# A nanobody against a stress responsive protein from Steroidobacteraceae

The surface this nanobody covers is mostly the side of a helix, where small alanines lie among charged residues, together with a neighboring stretch of β-strand. It belongs to a stress responsive protein from Steroidobacteraceae, of which the sequence here may be one domain. All structures and binding outcomes below are computed, and none is measured.

Target sequence: MVKHLVMWRLRAAENGERAEQLASIARAIEAMRNGIHGLQRVELGRDQSQVSDSADLVLYCEFDSWAALQAYETHPLHEQLKRLIGPLRVERRVVDYETGMTLDA

Starting nanobody: DVQLVESGGGLVQPGGSLRLSCAASGDTISKYFMGWYRQAPGKQRELVATIMSSGWEIYADSVKGRFTISRDNAKNTVYLQMNSLRPEDTAVYYCNADRLLPDGRTEEYWGQGTLVTVSS

In silico complex, binder last:
Amino acid sequence: MVKHLVMWRLRAAENGERAEQLASIARAIEAMRNGIHGLQRVELGRDQSQVSDSADLVLYCEFDSWAALQAYETHPLHEQLKRLIGPLRVERRVVDYETGMTLDA
Amino acid sequence: DVQLVESGGGLVQPGGSLRLSCAASGDTISKYFMGWYRQAPGKQRELVATIMSSGWEIYADSVKGRFTISRDNAKNTVYLQMNSLRPEDTAVYYCNADRLLPDGRTEEYWGQGTLVTVSS
């Protein structure tokens, strides 16, 4: 099981735009959930803590394998998400890791 | 095809509450983004709230804290609880079901609308 976490910080939105932007991103992510083979779990989260270090959104994905994650990177549905969120984001952070890895204490 | 039927609209005083219902048939709502939109006279239709199959809820800033979207998958029904209603909430409210297809096109269904009037 490979986990793929992406955090975005988004540029400021004018009044009324944010909800439509989030709905568009969410639609694209739900299309991926329904249409990408090897993608087992998808969650989209909106930050609720609003502290100085907060991002705005998190995408959490679980893949069957590293190969499934690689196939995802070029999948048309993922490309569609990138076209939507690319103009909106000002920061992106990614962590990819395999379930069950041990960190040294 | 998905068919959507709204109910629960009506006349209410400012500060009052209404609960809208959207009964769906023809397919299960769990496959779709379910949402409420509204259109006031002379204005463009705007998103009020949407709920994903995952349960994530998105609200317009103008309704946050006052409106709550919810879904009952067993009844194939979506609700909009509207509290602390204001005259600017007066509009026809439409239920929507949509999903994004792999080719980038949207599969989309709309109800007929239900009128909400908030007036003294």

Both chains are numbered sequentially, with no antibody numbering scheme. Each step mutates the current lead, the best design so far, and is compared with it.

At the start, the nanobody's Phe33, in CDR1, rests on target Ala26, Arg27 and Glu30. Its framework residue Leu47 covers target Ala19 and Glu20, while CDR2 spans helix and strand and CDR3 lies over target Arg27 and Ala31.

## CDR2 and the tip of CDR3

The first step combines Ser53Asn and Trp56Phe in CDR2 with Leu100Pro in CDR3, and predicted affinity increases. Asn53 keeps serine's hydrogen bond to target Glu30. Phe56 gives up target Ala26 and lies along the strand at Leu44, Gly45 and Arg46. Where leucine met only target Ala31, Pro100 also covers Arg27 and Glu30, and its backbone hydrogen-bonds to Asn34, which the nanobody's Pro102 now meets too. Proline may stiffen the loop usefully, but the credit cannot be divided. All three mutations are carried forward.

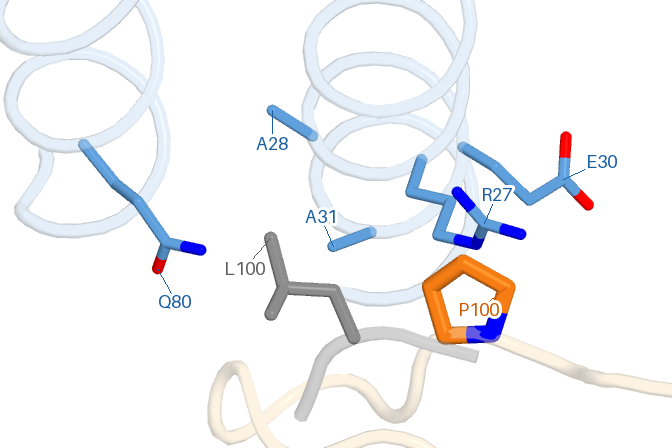
Leu100Pro near target Arg27, Glu30 and Ala31, with the old side chain gray, the new one orange and target residues blue. Throughout, dashed lines are the polar contacts of just the one model drawn; a bond that most other predictions lack is treated as absent in the text.

Ile58Tyr and Tyr59Trp in CDR2, with Pro102Lys in CDR3, rank far lower, and the model finds no reliable binding position. Ile58 had fitted against target Ala19, Leu22 and Ala23, Tyr59 had grazed Ala19, and Pro102 had rested on Asn34 and Gly35. Larger rings may crowd the helix, though the lysine could also be responsible.

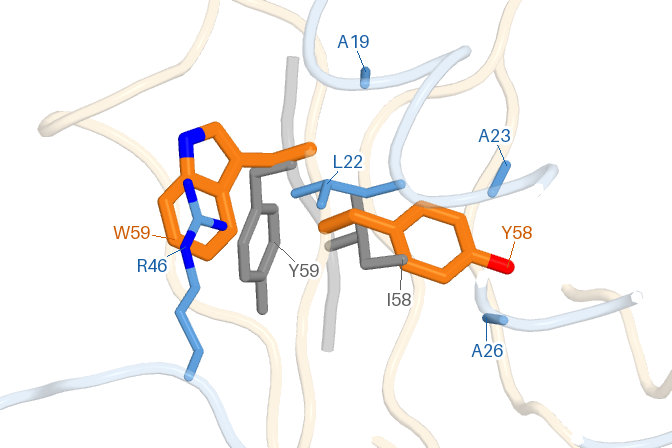
Ile58Tyr and Tyr59Trp beside target Ala19, Leu22 and Ala23.

Pro102Gly alone is favored by the calculation and joins the lead. Proline's packing on target Asn34 and Gly35 gives way to faint contact with these residues, Ala31 and Leu77. Framework Lys64 also no longer sits near the similarly charged target Arg46. A small, flexible residue may let CDR3 settle more comfortably.

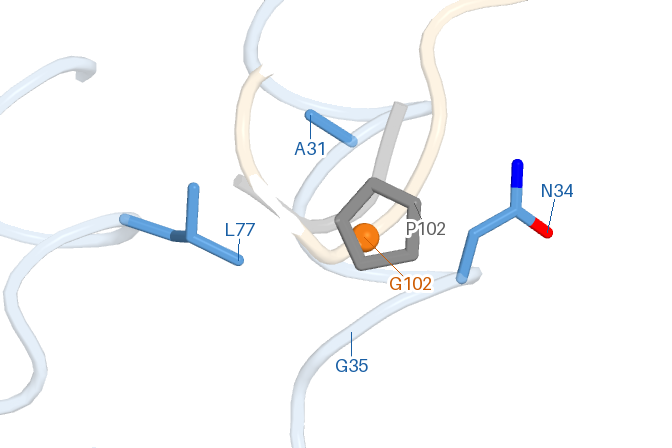
Pro102Gly near target Ala31, Asn34, Gly35 and Leu77.

With Asn53Gly, Asp98Glu and Gly102Phe, predicted affinity decreases sharply. Gly53 has no side chain to hydrogen-bond with target Glu30. In CDR3, Glu98 preserves aspartate's packing and salt bridge with target Arg27, and Phe102 settles on target Gly35. The missing bond and the added bulk are both plausible causes.

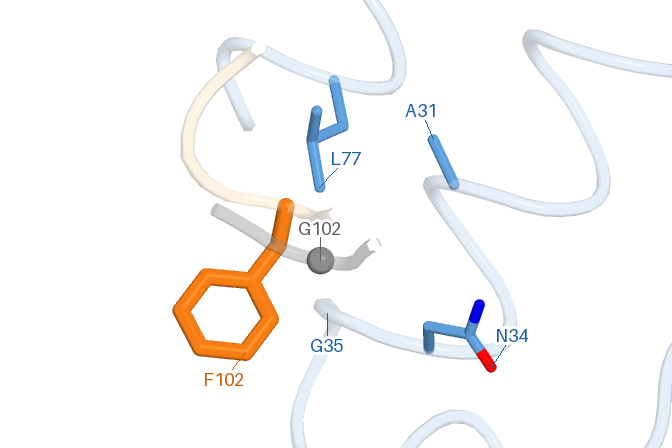
Gly102Phe among target Ala31, Asn34, Gly35 and Leu77.

## Around the target's Arg27

Thr106Leu, further along CDR3, scores above the current lead and is kept. Threonine had no lasting contact, whereas leucine just reaches target Arg27. The nanobody's Asp98 stops packing on that arginine but retains its salt bridge. Leucine may suit the hydrocarbon stem of arginine, although so light a touch is an incomplete explanation.

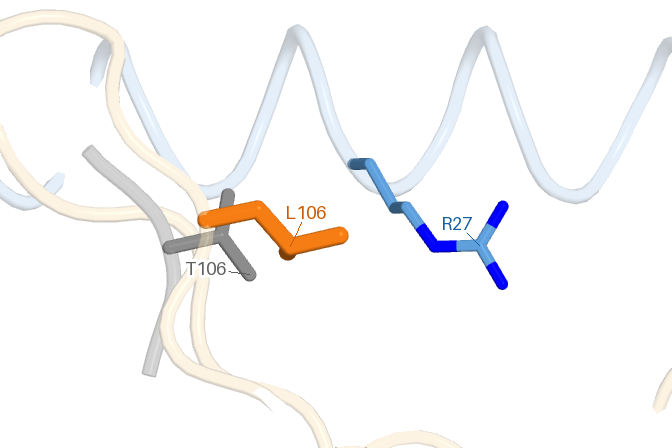
Thr106Leu beside target Arg27.

Phe56Tyr with Leu106Phe is much less likely to bind, by the model. Phe106 lies more fully on target Arg27 than leucine did, but Tyr56 leaves target Leu44 and Gly45 and only skims Arg46. The added hydroxyl may fit poorly against the strand, though neither mutation is tested alone.

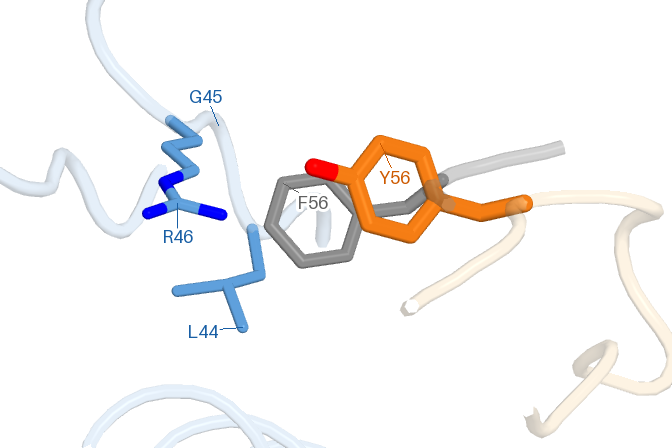
Phe56Tyr beside target Leu44, Gly45 and Arg46.

Asp98Gln ranks lower and is set aside. The neutral amide packs on target Arg27 and hydrogen-bonds to it in place of the salt bridge, and the whole nanobody shifts. Its Tyr37 gains a hydrogen bond to target Glu20, and its Met52 reaches target Arg27 and Glu30. Meanwhile Asn53 loses its bond to target Glu30, Phe33 leaves target Ala26 and Pro100 leaves target Arg27. In this background, the charge pair may help hold the nanobody in position.

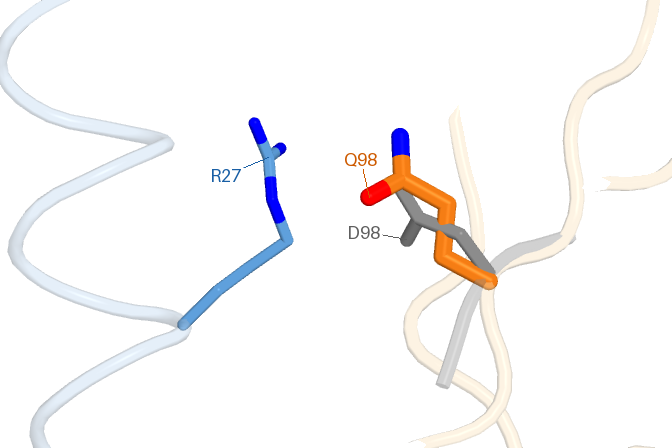
Asp98Gln at target Arg27, with the old binder laid onto the new pose.

The calculation disfavors Asn53Asp paired with Leu106Arg. Asp53 loses the hydrogen bond to target Glu30 and only brushes Arg33. Arg106 brings a positive charge close to target Arg27, which also loses its hydrogen bond from framework Tyr37. Repulsion between the arginines is a reasonable suspect.

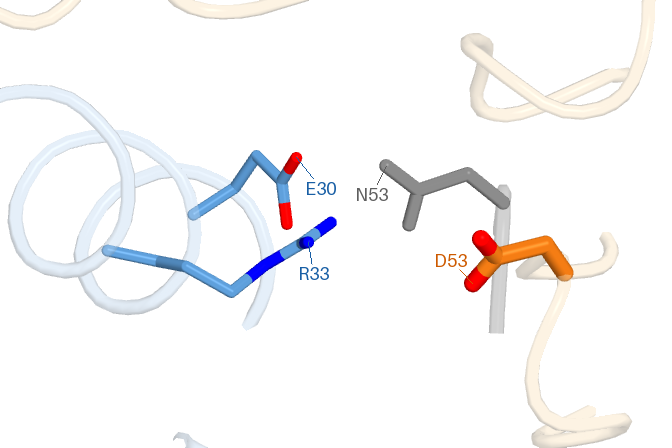
Asn53Asp near target Glu30 and Arg33.

## The helix face and its flanks

Phe33Glu with Leu106Phe scores far below the current lead. No dependable complex emerges, so the effect of enlarging Leu106 beside target Arg27 cannot be read. Glutamate replaces the ring that covered target Ala26, Arg27 and Glu30 with a charge that Glu30 could repel.

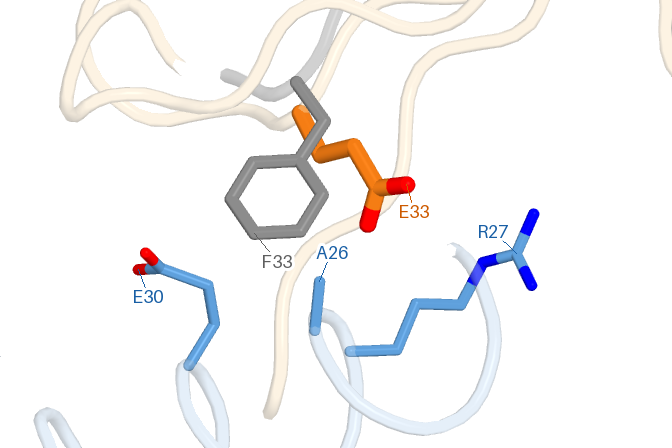
Phe33Glu at target Ala26, Arg27 and Glu30.

Predicted affinity increases with Met52Thr in CDR2, and this design becomes the lead. Methionine lay against target Ala26, which the shorter threonine hardly reaches. The contacts do not explain the gain.

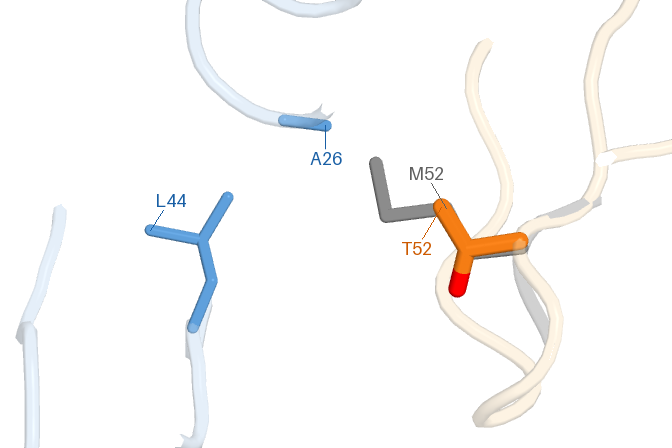
Met52Thr near target Ala26 and Leu44.

Together, Phe33Tyr, Phe56Ile and Pro100Ile are strongly disfavored by the calculation, which cannot place the nanobody with confidence. The step alters Phe33 and Pro100 on the target helix and Phe56 on the strand. It adds a hydroxyl, removes a flat ring and relaxes a backbone constraint, and any of these could matter.

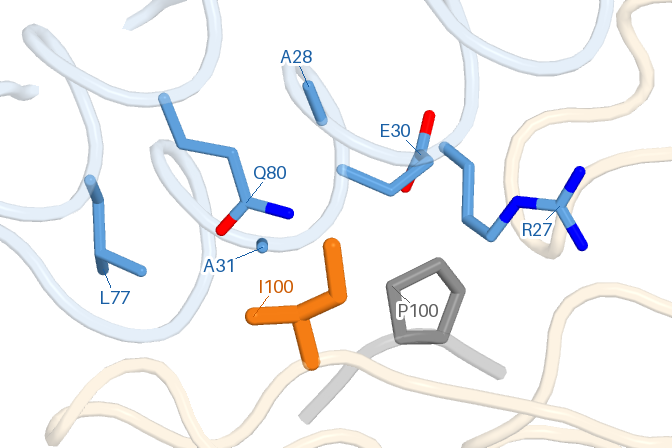
Pro100Ile near target Arg27, Glu30 and Ala31.

Gly102Ile ranks below the current lead. Glycine lightly touched target Ala31, Asn34, Gly35 and Leu77, while the larger isoleucine grazes only Asn34 and Leu77. Since glycine also outranks proline here, the loop seems to prefer smallness or backbone freedom.

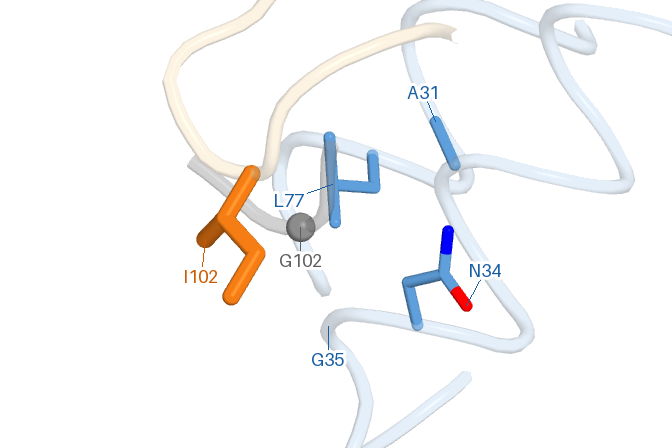
Gly102Ile near target Ala31, Asn34, Gly35 and Leu77.

Thr50Met in CDR2, combined with Asp98Gln, is more likely to bind, by the model, and both mutations are adopted. Met50 extends to target Ala23, where threonine made no stable contact. Gln98 exchanges aspartate's salt bridge and packing for a hydrogen bond to target Arg27. That arginine now packs against the nanobody's Leu106 and loses its bond from Tyr37.

Asp98Gln alone was disfavored earlier, so the new nonpolar contact from Met50 is an attractive explanation. However, Met50 is never tested alone, and Thr52 has entered the background in the meantime.

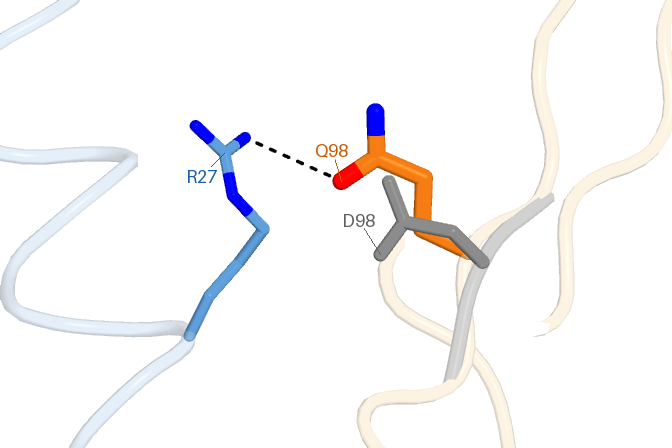
Asp98Gln beside target Arg27.

Predicted affinity decreases steeply with Phe33Tyr, Phe56His and Ile58Tyr, and no trustworthy arrangement is found. Each mutation adds polarity to a nonpolar side chain that packed on the target: Phe33 around Ala26, Phe56 along the strand, and Ile58 by Leu22. These closely covered surfaces may not accommodate polar groups, but the separate effects are unknown.

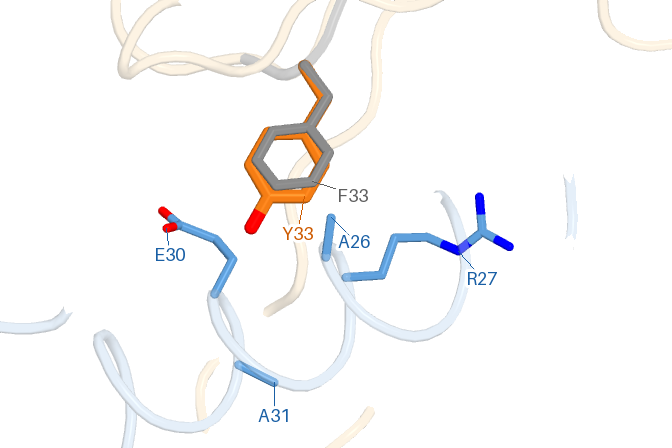
Phe33Tyr near target Ala26, Arg27 and Glu30, with the variant laid onto the earlier design's pose.

Phe33Lys by itself ranks far lower, again without a credible complex. Lysine might in principle pair with target Glu30, but it would also approach Arg27, and it offers no flat face to cover Ala26. This single mutation is the clearest evidence that the model depends on the phenylalanine.

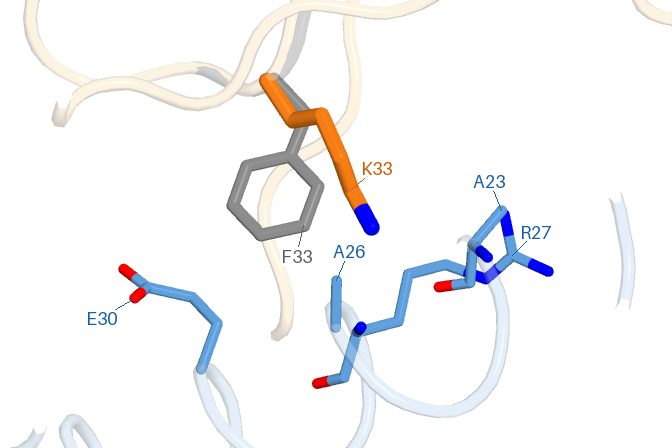
Phe33Lys near target Ala26, Arg27 and Glu30, with the variant laid onto the earlier design's pose.

## Around the target's Glu30

Asn53Asp, now alone, leaves predicted affinity about unchanged, and the lead keeps asparagine. The hydrogen bond to target Glu30 becomes an encounter between negative charges, while a salt bridge forms with target Arg33. The effects may cancel. This also suggests that Leu106Arg was the costlier part of the earlier pair, although the background differs.

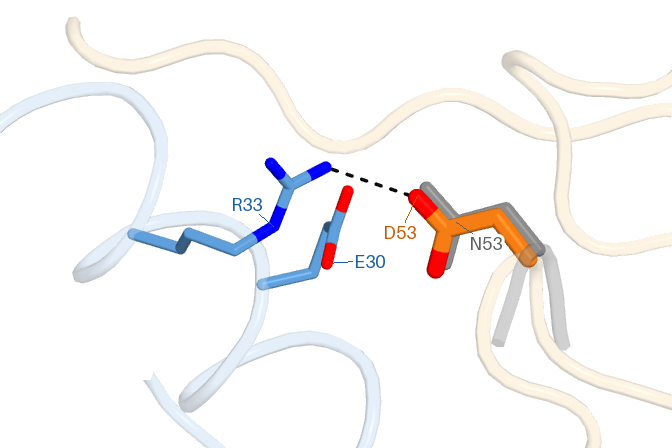
Asn53Asp near target Glu30 and Arg33.

Leu106Trp scores below the current lead. Leucine packed on target Arg27, and the larger indole reaches Glu30 as well, but its neighbors are disturbed. Gln98 loses its hydrogen bond to target Arg27. Pro100 leaves that arginine and trades its backbone bond to target Asn34 for simple packing. The extra bulk appears to cost CDR3 more than it adds.

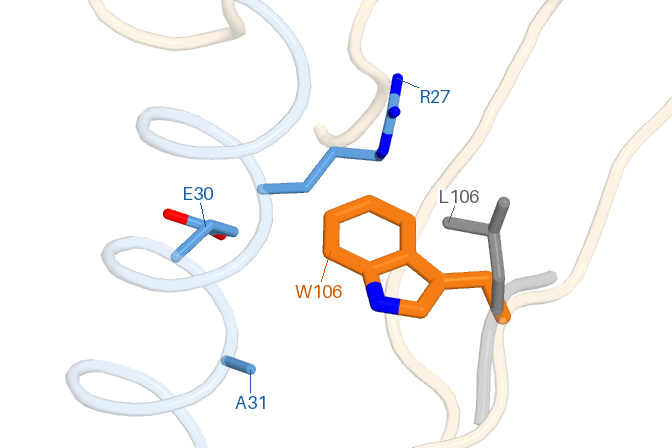
Leu106Trp near target Arg27, Glu30 and Ala31.

Asn53Trp is disfavored by the calculation. Tryptophan still hydrogen-bonds to target Glu30 and adds packing on Glu30 and Arg33, so the contacts give no clear reason for the decline. A large ring may simply be ill suited to this charged spot.

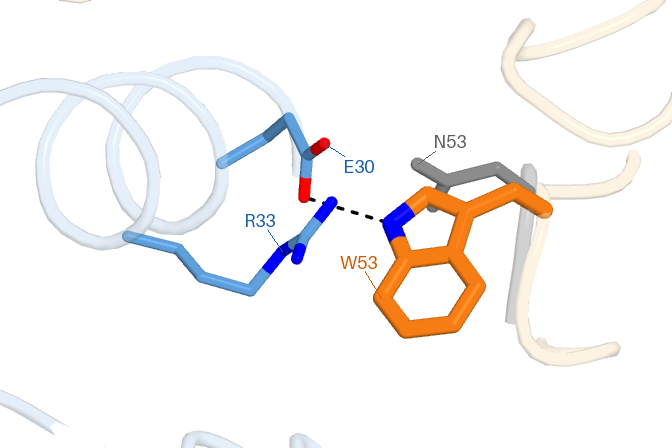
Asn53Trp near target Glu30 and Arg33.

## The whole interface

The best design is the lead established by Thr50Met and Asp98Gln. It also carries Met52Thr, Ser53Asn, Trp56Phe, Leu100Pro, Pro102Gly and Thr106Leu. It ranks far higher than the starting nanobody, and its interface is predicted with confidence.

Final nanobody: DVQLVESGGGLVQPGGSLRLSCAASGDTISKYFMGWYRQAPGKQRELVAMITNSGFEIYADSVKGRFTISRDNAKNTVYLQMNSLRPEDTAVYYCNAQRPLGDGRLEEYWGQGTLVTVSS

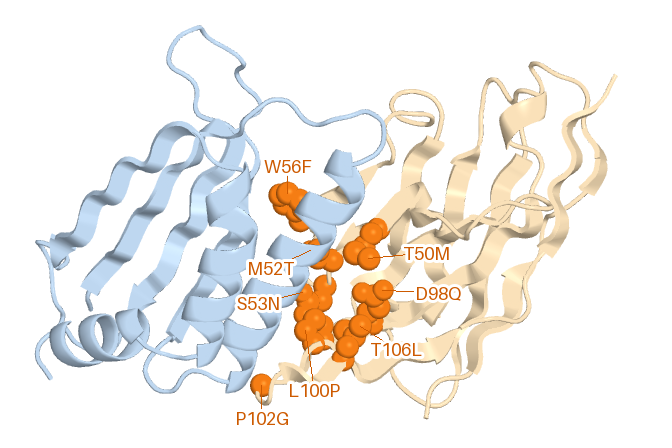
The final complex, with the target pale blue, the binder pale orange and side chains that differ from the start as orange spheres.

The predictions favor nonpolar cover for the target helix. The nanobody's Phe33 lies over target Ala26, Arg27 and Glu30, and its Leu47, Met50 and Ile58 cover the stretch from target Ala19 to Ala23. On the target strand, Phe56 supplies a flat ring, and the backbone of the nanobody's Glu57 hydrogen-bonds to target Arg46. Support for Phe56 and Ile58 comes only from combined mutations, and Leu47 is never varied.

Around target Arg27, the model favors the nanobody's medium-sized Leu106 and a polar partner at position 98, either aspartate or glutamine depending on the background. Pro100 covers the helix and bonds through its backbone to target Asn34. Nanobody position 53 suits a compact polar residue, with asparagine facing target Glu30 or aspartate facing Arg33. Threonine is preferred to methionine at position 52, and glycine does best at 102.

The predictions argue against a charge at nanobody position 33, bulk at 102 and tryptophan at 53 or 106. Less certainly, they also discourage arginine at 106 and polar rings at 33, 56 or 58. On this surface, a larger side chain that touches more of the target often ranks below a smaller one.